Q: An arginine in one of the target's loops meets an aspartate, a serine and a leucine of the starting binder. What are the two proteins?

A: The target is a phage gp6-like head-tail connector protein from Lactobacillus, and the binder is a nanobody. All structures and effects on binding here are computed, and none has been tested experimentally.

Q: Take this as the target: MTLDELKTQLLQELNLDDTEENQSTLNALVEDSLSFVKDSVDSKADTEEMLQDGMFVRAVKTLATQMFYDRTLANGTSIGLRMMLSHLKGKVGSNGWLR

And this as the starting nanobody, numbered sequentially: QVQLQESGGGLVQAGGSLRLSCAVSGSSFRIINMDWYRQAPGKQRELVASLLYSGRRKYADSVKGRFTITRDNAKNTVYLQMNSLKPEDTAVYYCHALLYNSDSPDSIESYWGQGTQVTVSS

How do they meet?

A: The nanobody covers the target loop holding Arg71, Thr72 and Leu73, plus neighboring helices bearing Phe36, Asp39 and Lys89. Each mutant edits the nanobody and is compared with the reference, the best design so far.

Q: Binder Ser50 hydrogen-bonds to target Arg71, and Ile108 nestles against target Phe36, Leu63, Leu73 and Thr77. Give me a call on Ser50Asp with Ile108Asn: keep, cut, or indifferent?

A: Indifferent; predicted binding is flat, so the reference stands. The pose shifts, and Asp50 forms a salt bridge with Arg71 while Asn108 only grazes target Leu73 and Ala74. The new charge pair may offset the lost hydrophobic packing.

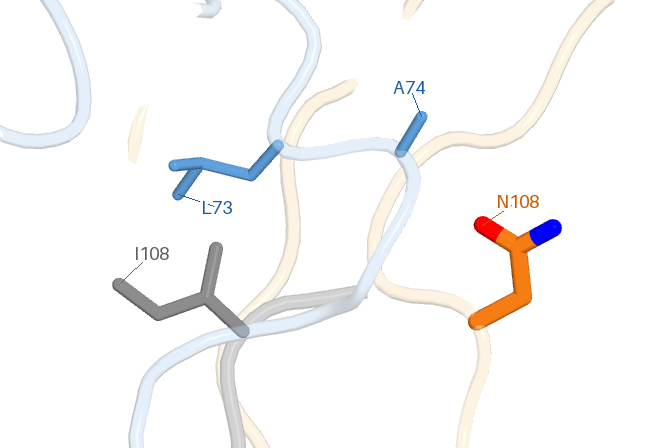
Ile108Asn near target Leu73 and Ala74, with the old binder laid onto the new pose, the old side chain gray, the new orange and target residues blue. Here and below, any dashes link polar atoms that lie close in one sampled model; some don't hold up in repeat predictions, and the text doesn't count them.

Q: Binder Asp35 pairs with target Arg71, and Ser110 hydrogen-bonds to the target's Thr72 backbone. Does Asp35Glu with Ser110Tyr undermine what the reference does well?

A: Yes, the prediction worsens, and no reliable pose emerges. Either larger side chain could crowd the target loop.

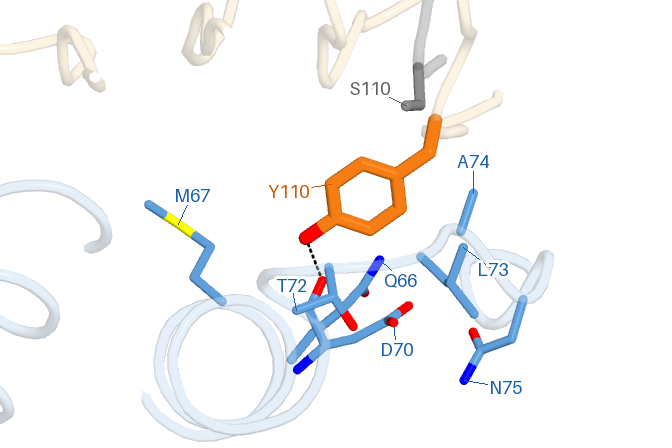
Ser110Tyr near target Thr72, Leu73 and Ala74.

Q: Binder Tyr100 rests on target Phe36 and hydrogen-bonds to Lys89. Is Tyr100Phe likely to make the binder stickier?

A: No, it is predicted to be less sticky, with an uncertain pose. Only the hydroxyl is removed, which suggests that a polar tip helps here.

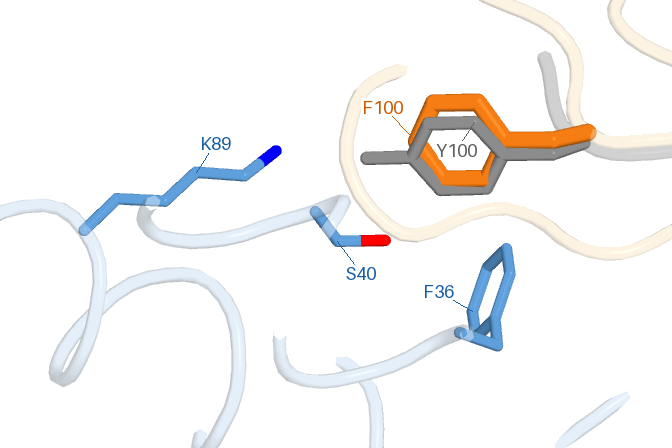
Tyr100Phe with target Phe36, Ser40 and Lys89.

Q: Binder Tyr53 lies against target Ser35, Phe36 and Asp39, hydrogen-bonding to that aspartate. Would Tyr53Trp bind less well than the reference?

A: Yes, less well in the model, which cannot place it with confidence. The bulkier ring may fit this helix poorly in tyrosine's orientation.

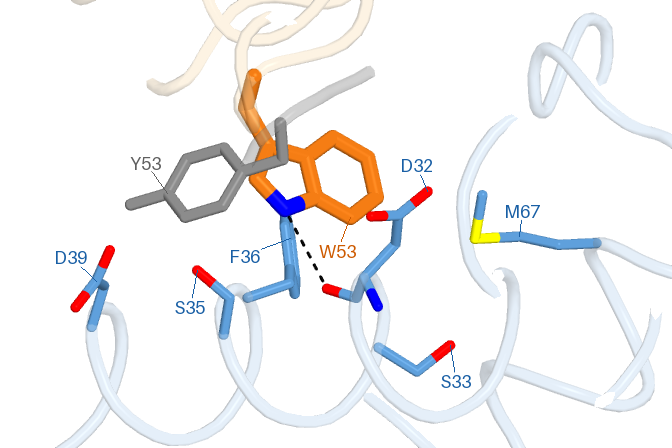
Tyr53Trp with target Ser35, Phe36 and Asp39.

Q: Tyr53 has those same helix contacts, and binder His96 sits against target Thr72. What is the call on Tyr53Asn with His96Tyr?

A: Cut; predicted binding worsens sharply, and no dependable pose is found. Asparagine may offer the helix too little surface, or tyrosine may crowd Thr72.

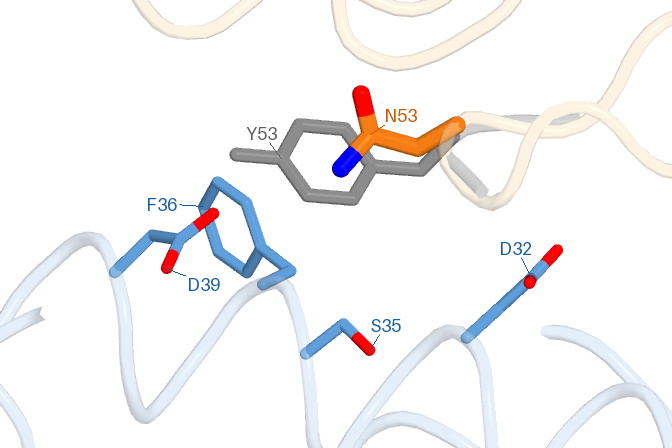
Tyr53Asn, laid onto the earlier pose, near target Ser35, Phe36 and Asp39.

Q: Does His96Phe alone, at that Thr72 contact, undermine the reference?

A: Yes, it is predicted to, and its placement is unclear. Since tyrosine also appears in a weaker mutant, this spot may prefer histidine's smaller, polar ring.

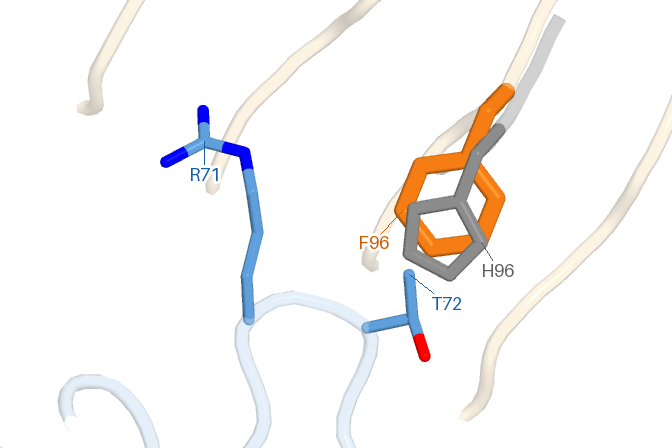
His96Phe beside target Arg71 and Thr72.

Q: Is Tyr53His, replacing the ring against target Ser35, Phe36 and Asp39, likely to be stickier?

A: No, it is expected to be less sticky, again without a trustworthy pose. Histidine may be too short to reproduce tyrosine's bond to Asp39.

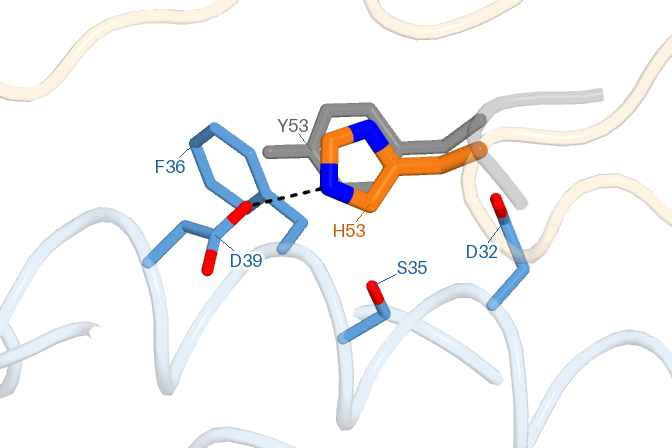
Tyr53His with target Ser35, Phe36 and Asp39.

Q: Binder Asn33 only brushes target Met67 and Arg71. Would Asn33Tyr bind less well?

A: No, it is predicted to bind better, and it becomes the reference. Tyr33 presses against both residues and hydrogen-bonds to Arg71's backbone, apparently filling underused space. Binder Tyr100 loses its bond to target Lys89, so that particular bond seems dispensable.

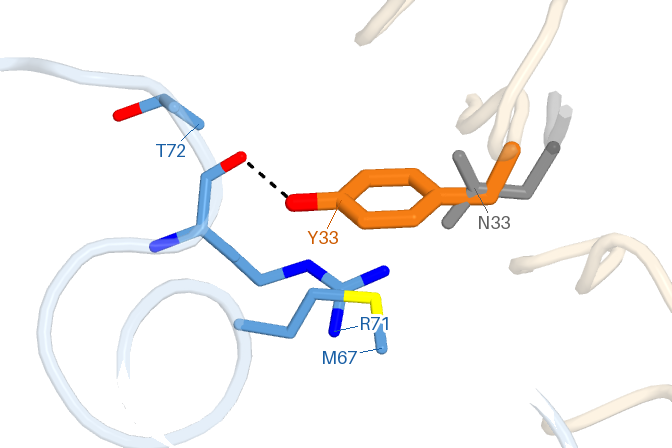
Asn33Tyr with target Met67, Arg71 and Thr72.

Q: Binder Tyr53 keeps its helix contacts and has a backbone hydrogen bond to target Asp32. Tyr100 now touches target Phe36, Leu81, Arg82 and Leu85. Keep or cut Tyr53Val with Tyr100Ile?

A: Cut; modeled binding falls steeply, and the pose is unresolved. Both edits trade a broad, polar-tipped ring for a short hydrophobic branch, so either could be responsible.

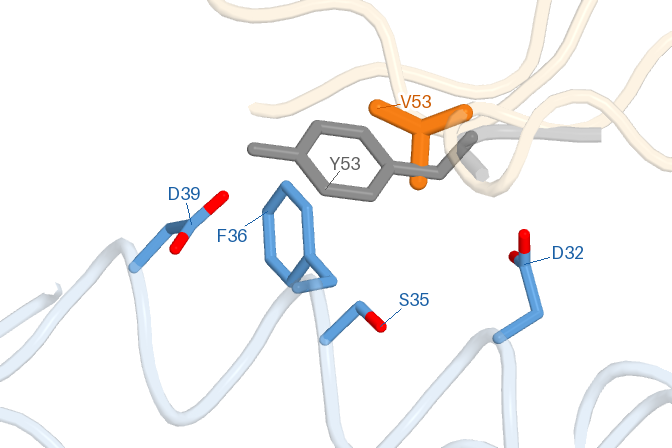
Tyr53Val, laid onto the earlier pose, near target Asp32, Phe36 and Asp39.

Q: With Tyr53 still on that helix and binder Lys58 just skimming target Thr25, does Tyr53Arg with Lys58Ile undermine the reference?

A: No, it builds on it with a large predicted gain, and both edits join Tyr33 in the new reference. Arg53 scarcely reaches target Asp32, and Ile58 only grazes target Thr25 and Arg71. The pose shifts, however: binder Arg30 forms a salt bridge with target Asp39, binder Ile32 moves from target Phe36 to Asp32, and Tyr33 gains target Leu29. The benefit plausibly comes from this reseating, though neither edit can be credited alone.

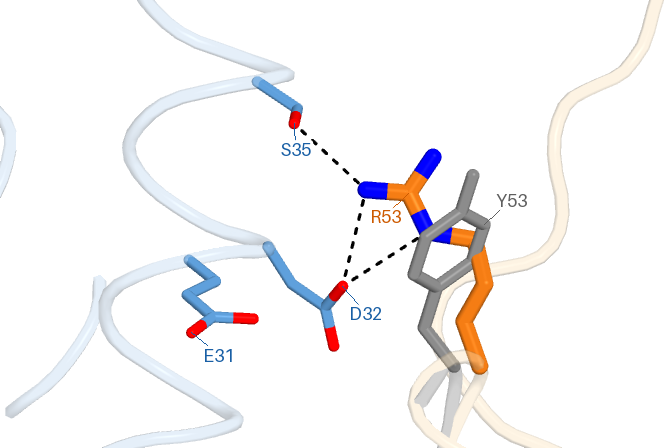
Tyr53Arg near target Glu31, Asp32 and Ser35, with the old binder laid onto the new pose.

Q: Binder Asp106 forms a salt bridge with target Lys89, while Ser107 lightly touches target Phe36 and Thr77. Is Asp106Gly with Ser107Ile likely to be stickier?

A: No, far less sticky by prediction. Both new residues make only glancing contacts. The salt bridge disappears, as do hydrogen bonds from binder Arg56 to target Glu21 and from binder Pro105's backbone to target Ser40.

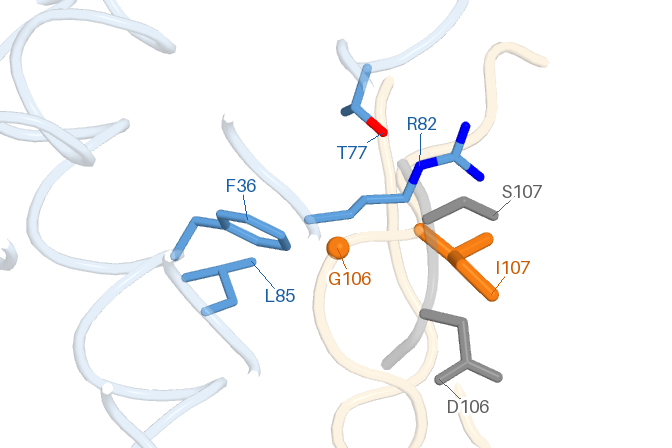
Asp106Gly and Ser107Ile near target Phe36, Thr77 and Leu85, with the old binder laid onto the new pose.

Q: Would Asp106Gly alone, replacing Lys89's partner, bind less well?

A: Yes, much less well in the model, so this edit suffices for a large loss. The same three bonds vanish. Glycine removes the charge and probably loosens the binder's CDR3 loop.

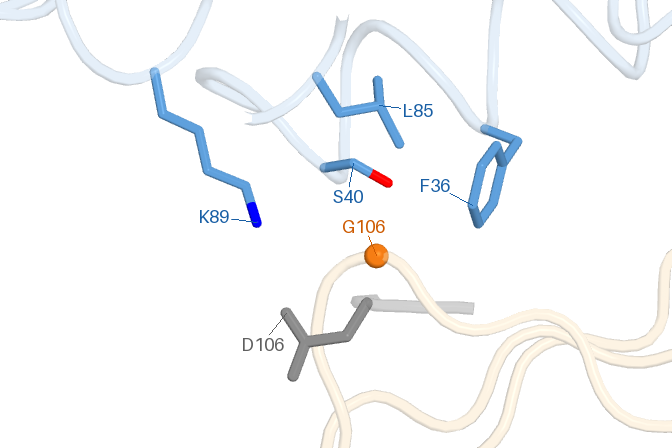
Asp106Gly with target Phe36, Ser40, Leu85 and Lys89.

Q: In the current pose, binder Tyr100 lies against target Phe36 and Asp39 and hydrogen-bonds to Asp39. What is the call on Tyr100Phe here?

A: Cut; predicted binding drops heavily. Phe100 keeps Phe36 but loses Asp39, as does binder Pro105. The hydroxyl appears to tie this loop to the target's carboxylate.

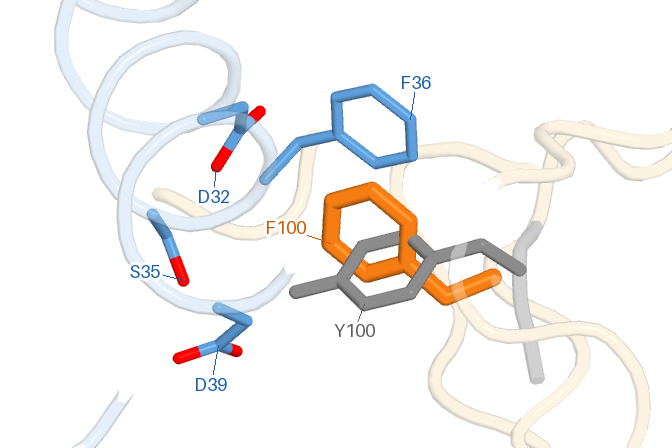
Tyr100Phe with target Phe36 and Asp39.

Q: Binder Ile32 leans on target Asp32, and Ser107 hardly meets target Phe36 and Thr77. Does Ile32Leu with Ser107Ile undermine the reference?

A: No, it keeps pace in the prediction, and the reference is unchanged. Leu32 preserves the Asp32 contact and Ile107 only brushes Phe36, so the interface probably changes little.

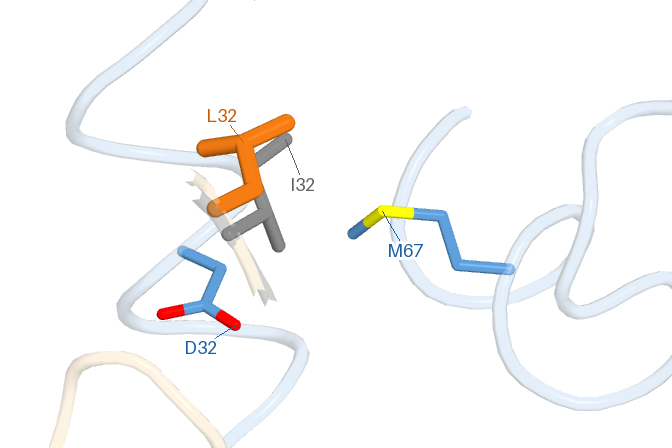
Ile32Leu with target Asp32 and Met67.

Q: Is Ile32Leu with Tyr100Phe likely to be stickier, given binder Ile32's contact with target Asp32 and Tyr100's with Phe36 and Asp39?

A: No, it is expected to be far less sticky, and no convincing pose appears. Tyr100Phe is the likelier cause, since it is costly alone and Leu32 is tolerated alongside Ile107.

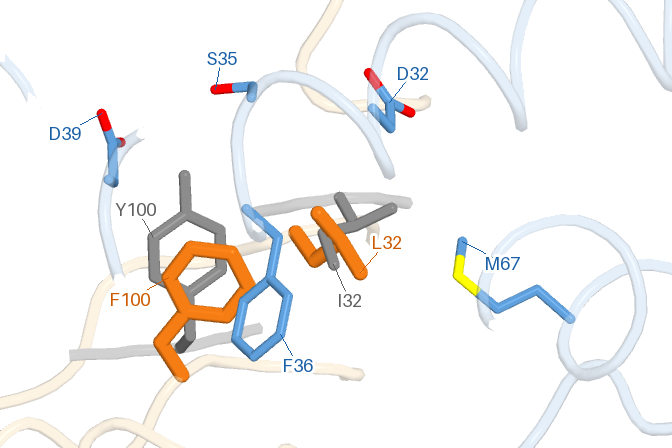
Tyr100Phe and Ile32Leu near target Asp32, Phe36 and Asp39.

Q: Binder Ser54 grazes target Ala28, while Tyr100 holds target Phe36 and Asp39. Would Ser54Thr with Tyr100Phe bind less well?

A: Yes, the computed loss is large. Thr54 skims target Ala28, Glu31 and Asp32, and Phe100 retains only Phe36. Binder Arg56 also loses its bonds to target Glu21 and Thr25. The missing hydroxyl could explain much of the drop.

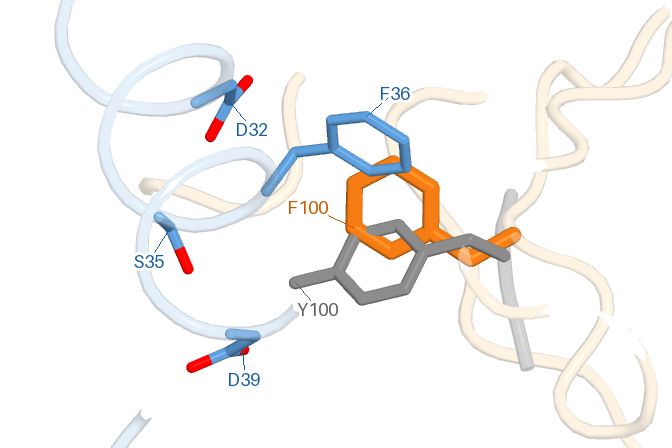
Tyr100Phe near target Ser35, Phe36 and Asp39.

Q: Give me a call on Ser54Thr alone, at that light Ala28 contact.

A: Cut; predicted binding worsens. Thr54 settles against target Ala28 and Glu31, but binder Leu47, Leu52 and Arg56 lose contacts with target Arg71, Leu29 and Glu21, respectively. The added methyl may nudge the binder out of position.

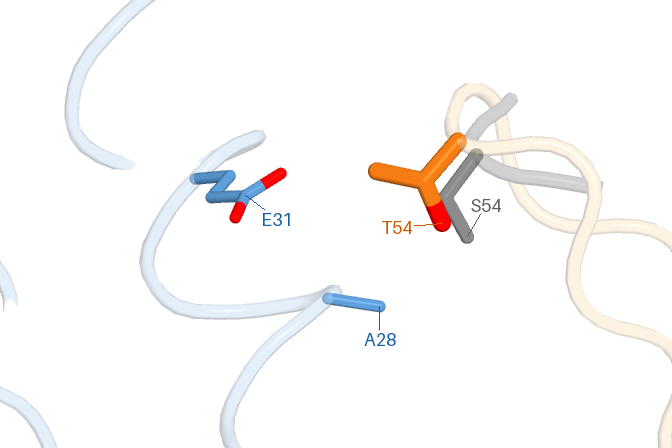
Ser54Thr with target Ala28 and Glu31.

Q: Binder Ile32 touches target Asp32, and Tyr100 touches target Phe36 and Asp39. Does Ile32Leu with Tyr100Glu undermine the reference?

A: Yes, severely, according to the prediction. Leu32 moves to target Phe36 and Met67, while Glu100 keeps Phe36 and pairs with target Lys89. Both Tyr100's hydrogen bond and binder Arg30's salt bridge to Asp39 are gone. Repulsion between Glu100 and Asp39 may cost more than the new pair provides.

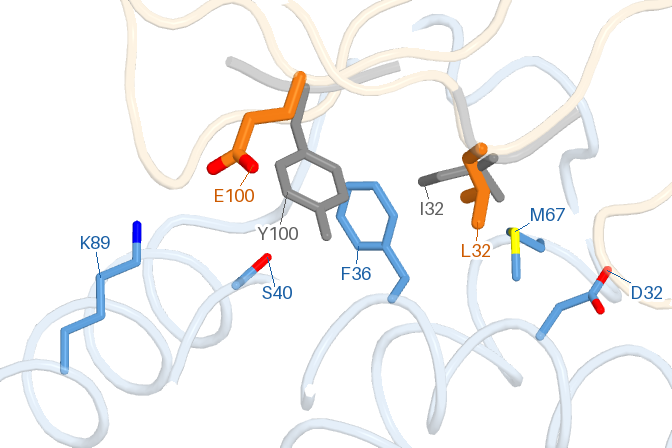
Tyr100Glu and Ile32Leu near target Phe36, Met67 and Lys89, with the old binder laid onto the new pose.

Q: Binder Pro105 fits against target Asp39 and Ser40, and its backbone hydrogen-bonds to Ser40. Is Pro105Ile likely to be stickier?

A: No, it is predicted to be much less sticky. Ile105 finds no lasting target contact, and binder Tyr100 loses Asp39. Proline's rigidity probably holds the loop in shape.

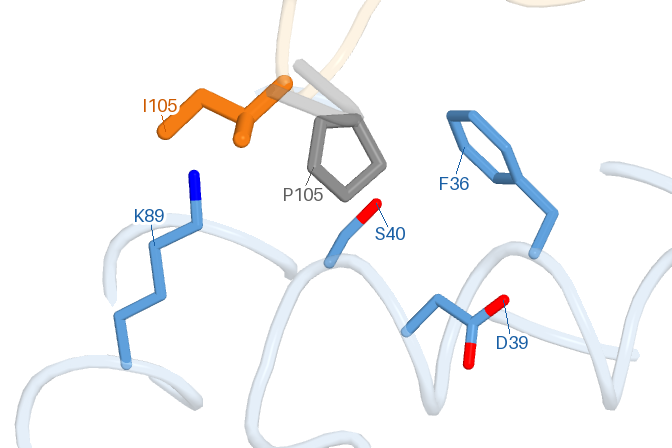
Pro105Ile near target Phe36, Asp39, Ser40 and Lys89.

Q: Which design comes out best?

A: The one carrying Asn33Tyr, Tyr53Arg and Lys58Ile. It is predicted to bind far better than the start, with moderate confidence in its interface. Its sequence is: QVQLQESGGGLVQAGGSLRLSCAVSGSSFRIIYMDWYRQAPGKQRELVASLLRSGRRIYADSVKGRFTITRDNAKNTVYLQMNSLKPEDTAVYYCHALLYNSDSPDSIESYWGQGTQVTVSS

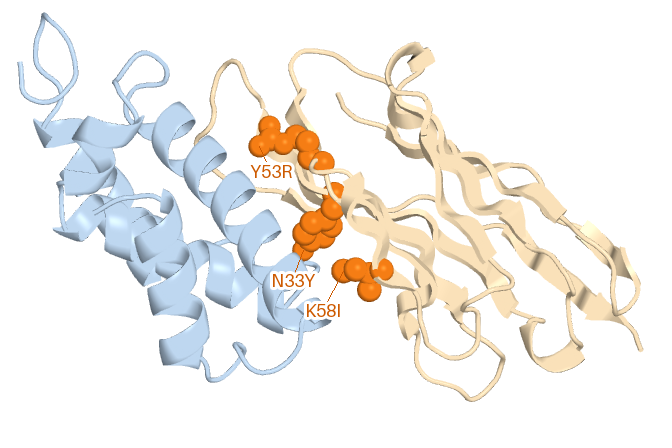
The final complex, with the target pale blue, the binder pale orange and side chains that differ from the start as orange spheres.

Q: What does this target want from a binder?

A: At the target's Arg71 loop, the predictions favor binder Tyr33 for packing and a backbone bond, Asp35 and Ser50 as polar partners for the arginine, and His96 against Thr72. Hydrophobic Ile108 covers target Phe36, Leu63 and Leu73, though its replacement is tolerated alongside Asp50.

Along the target's helices, they favor binder Arg30 and the Tyr100 hydroxyl at Asp39, rigid Pro105 at Ser40, acidic Asp106 at Lys89, and Arg56 bonding near Glu21 and Thr25. Arg53 and Ile58 are favored as a pair, despite little direct contact.

They disfavor larger rings at binder position 96, branching at 54, and giving up Tyr100, Pro105 or Asp106. An added contact tends to help only when the surrounding ones survive.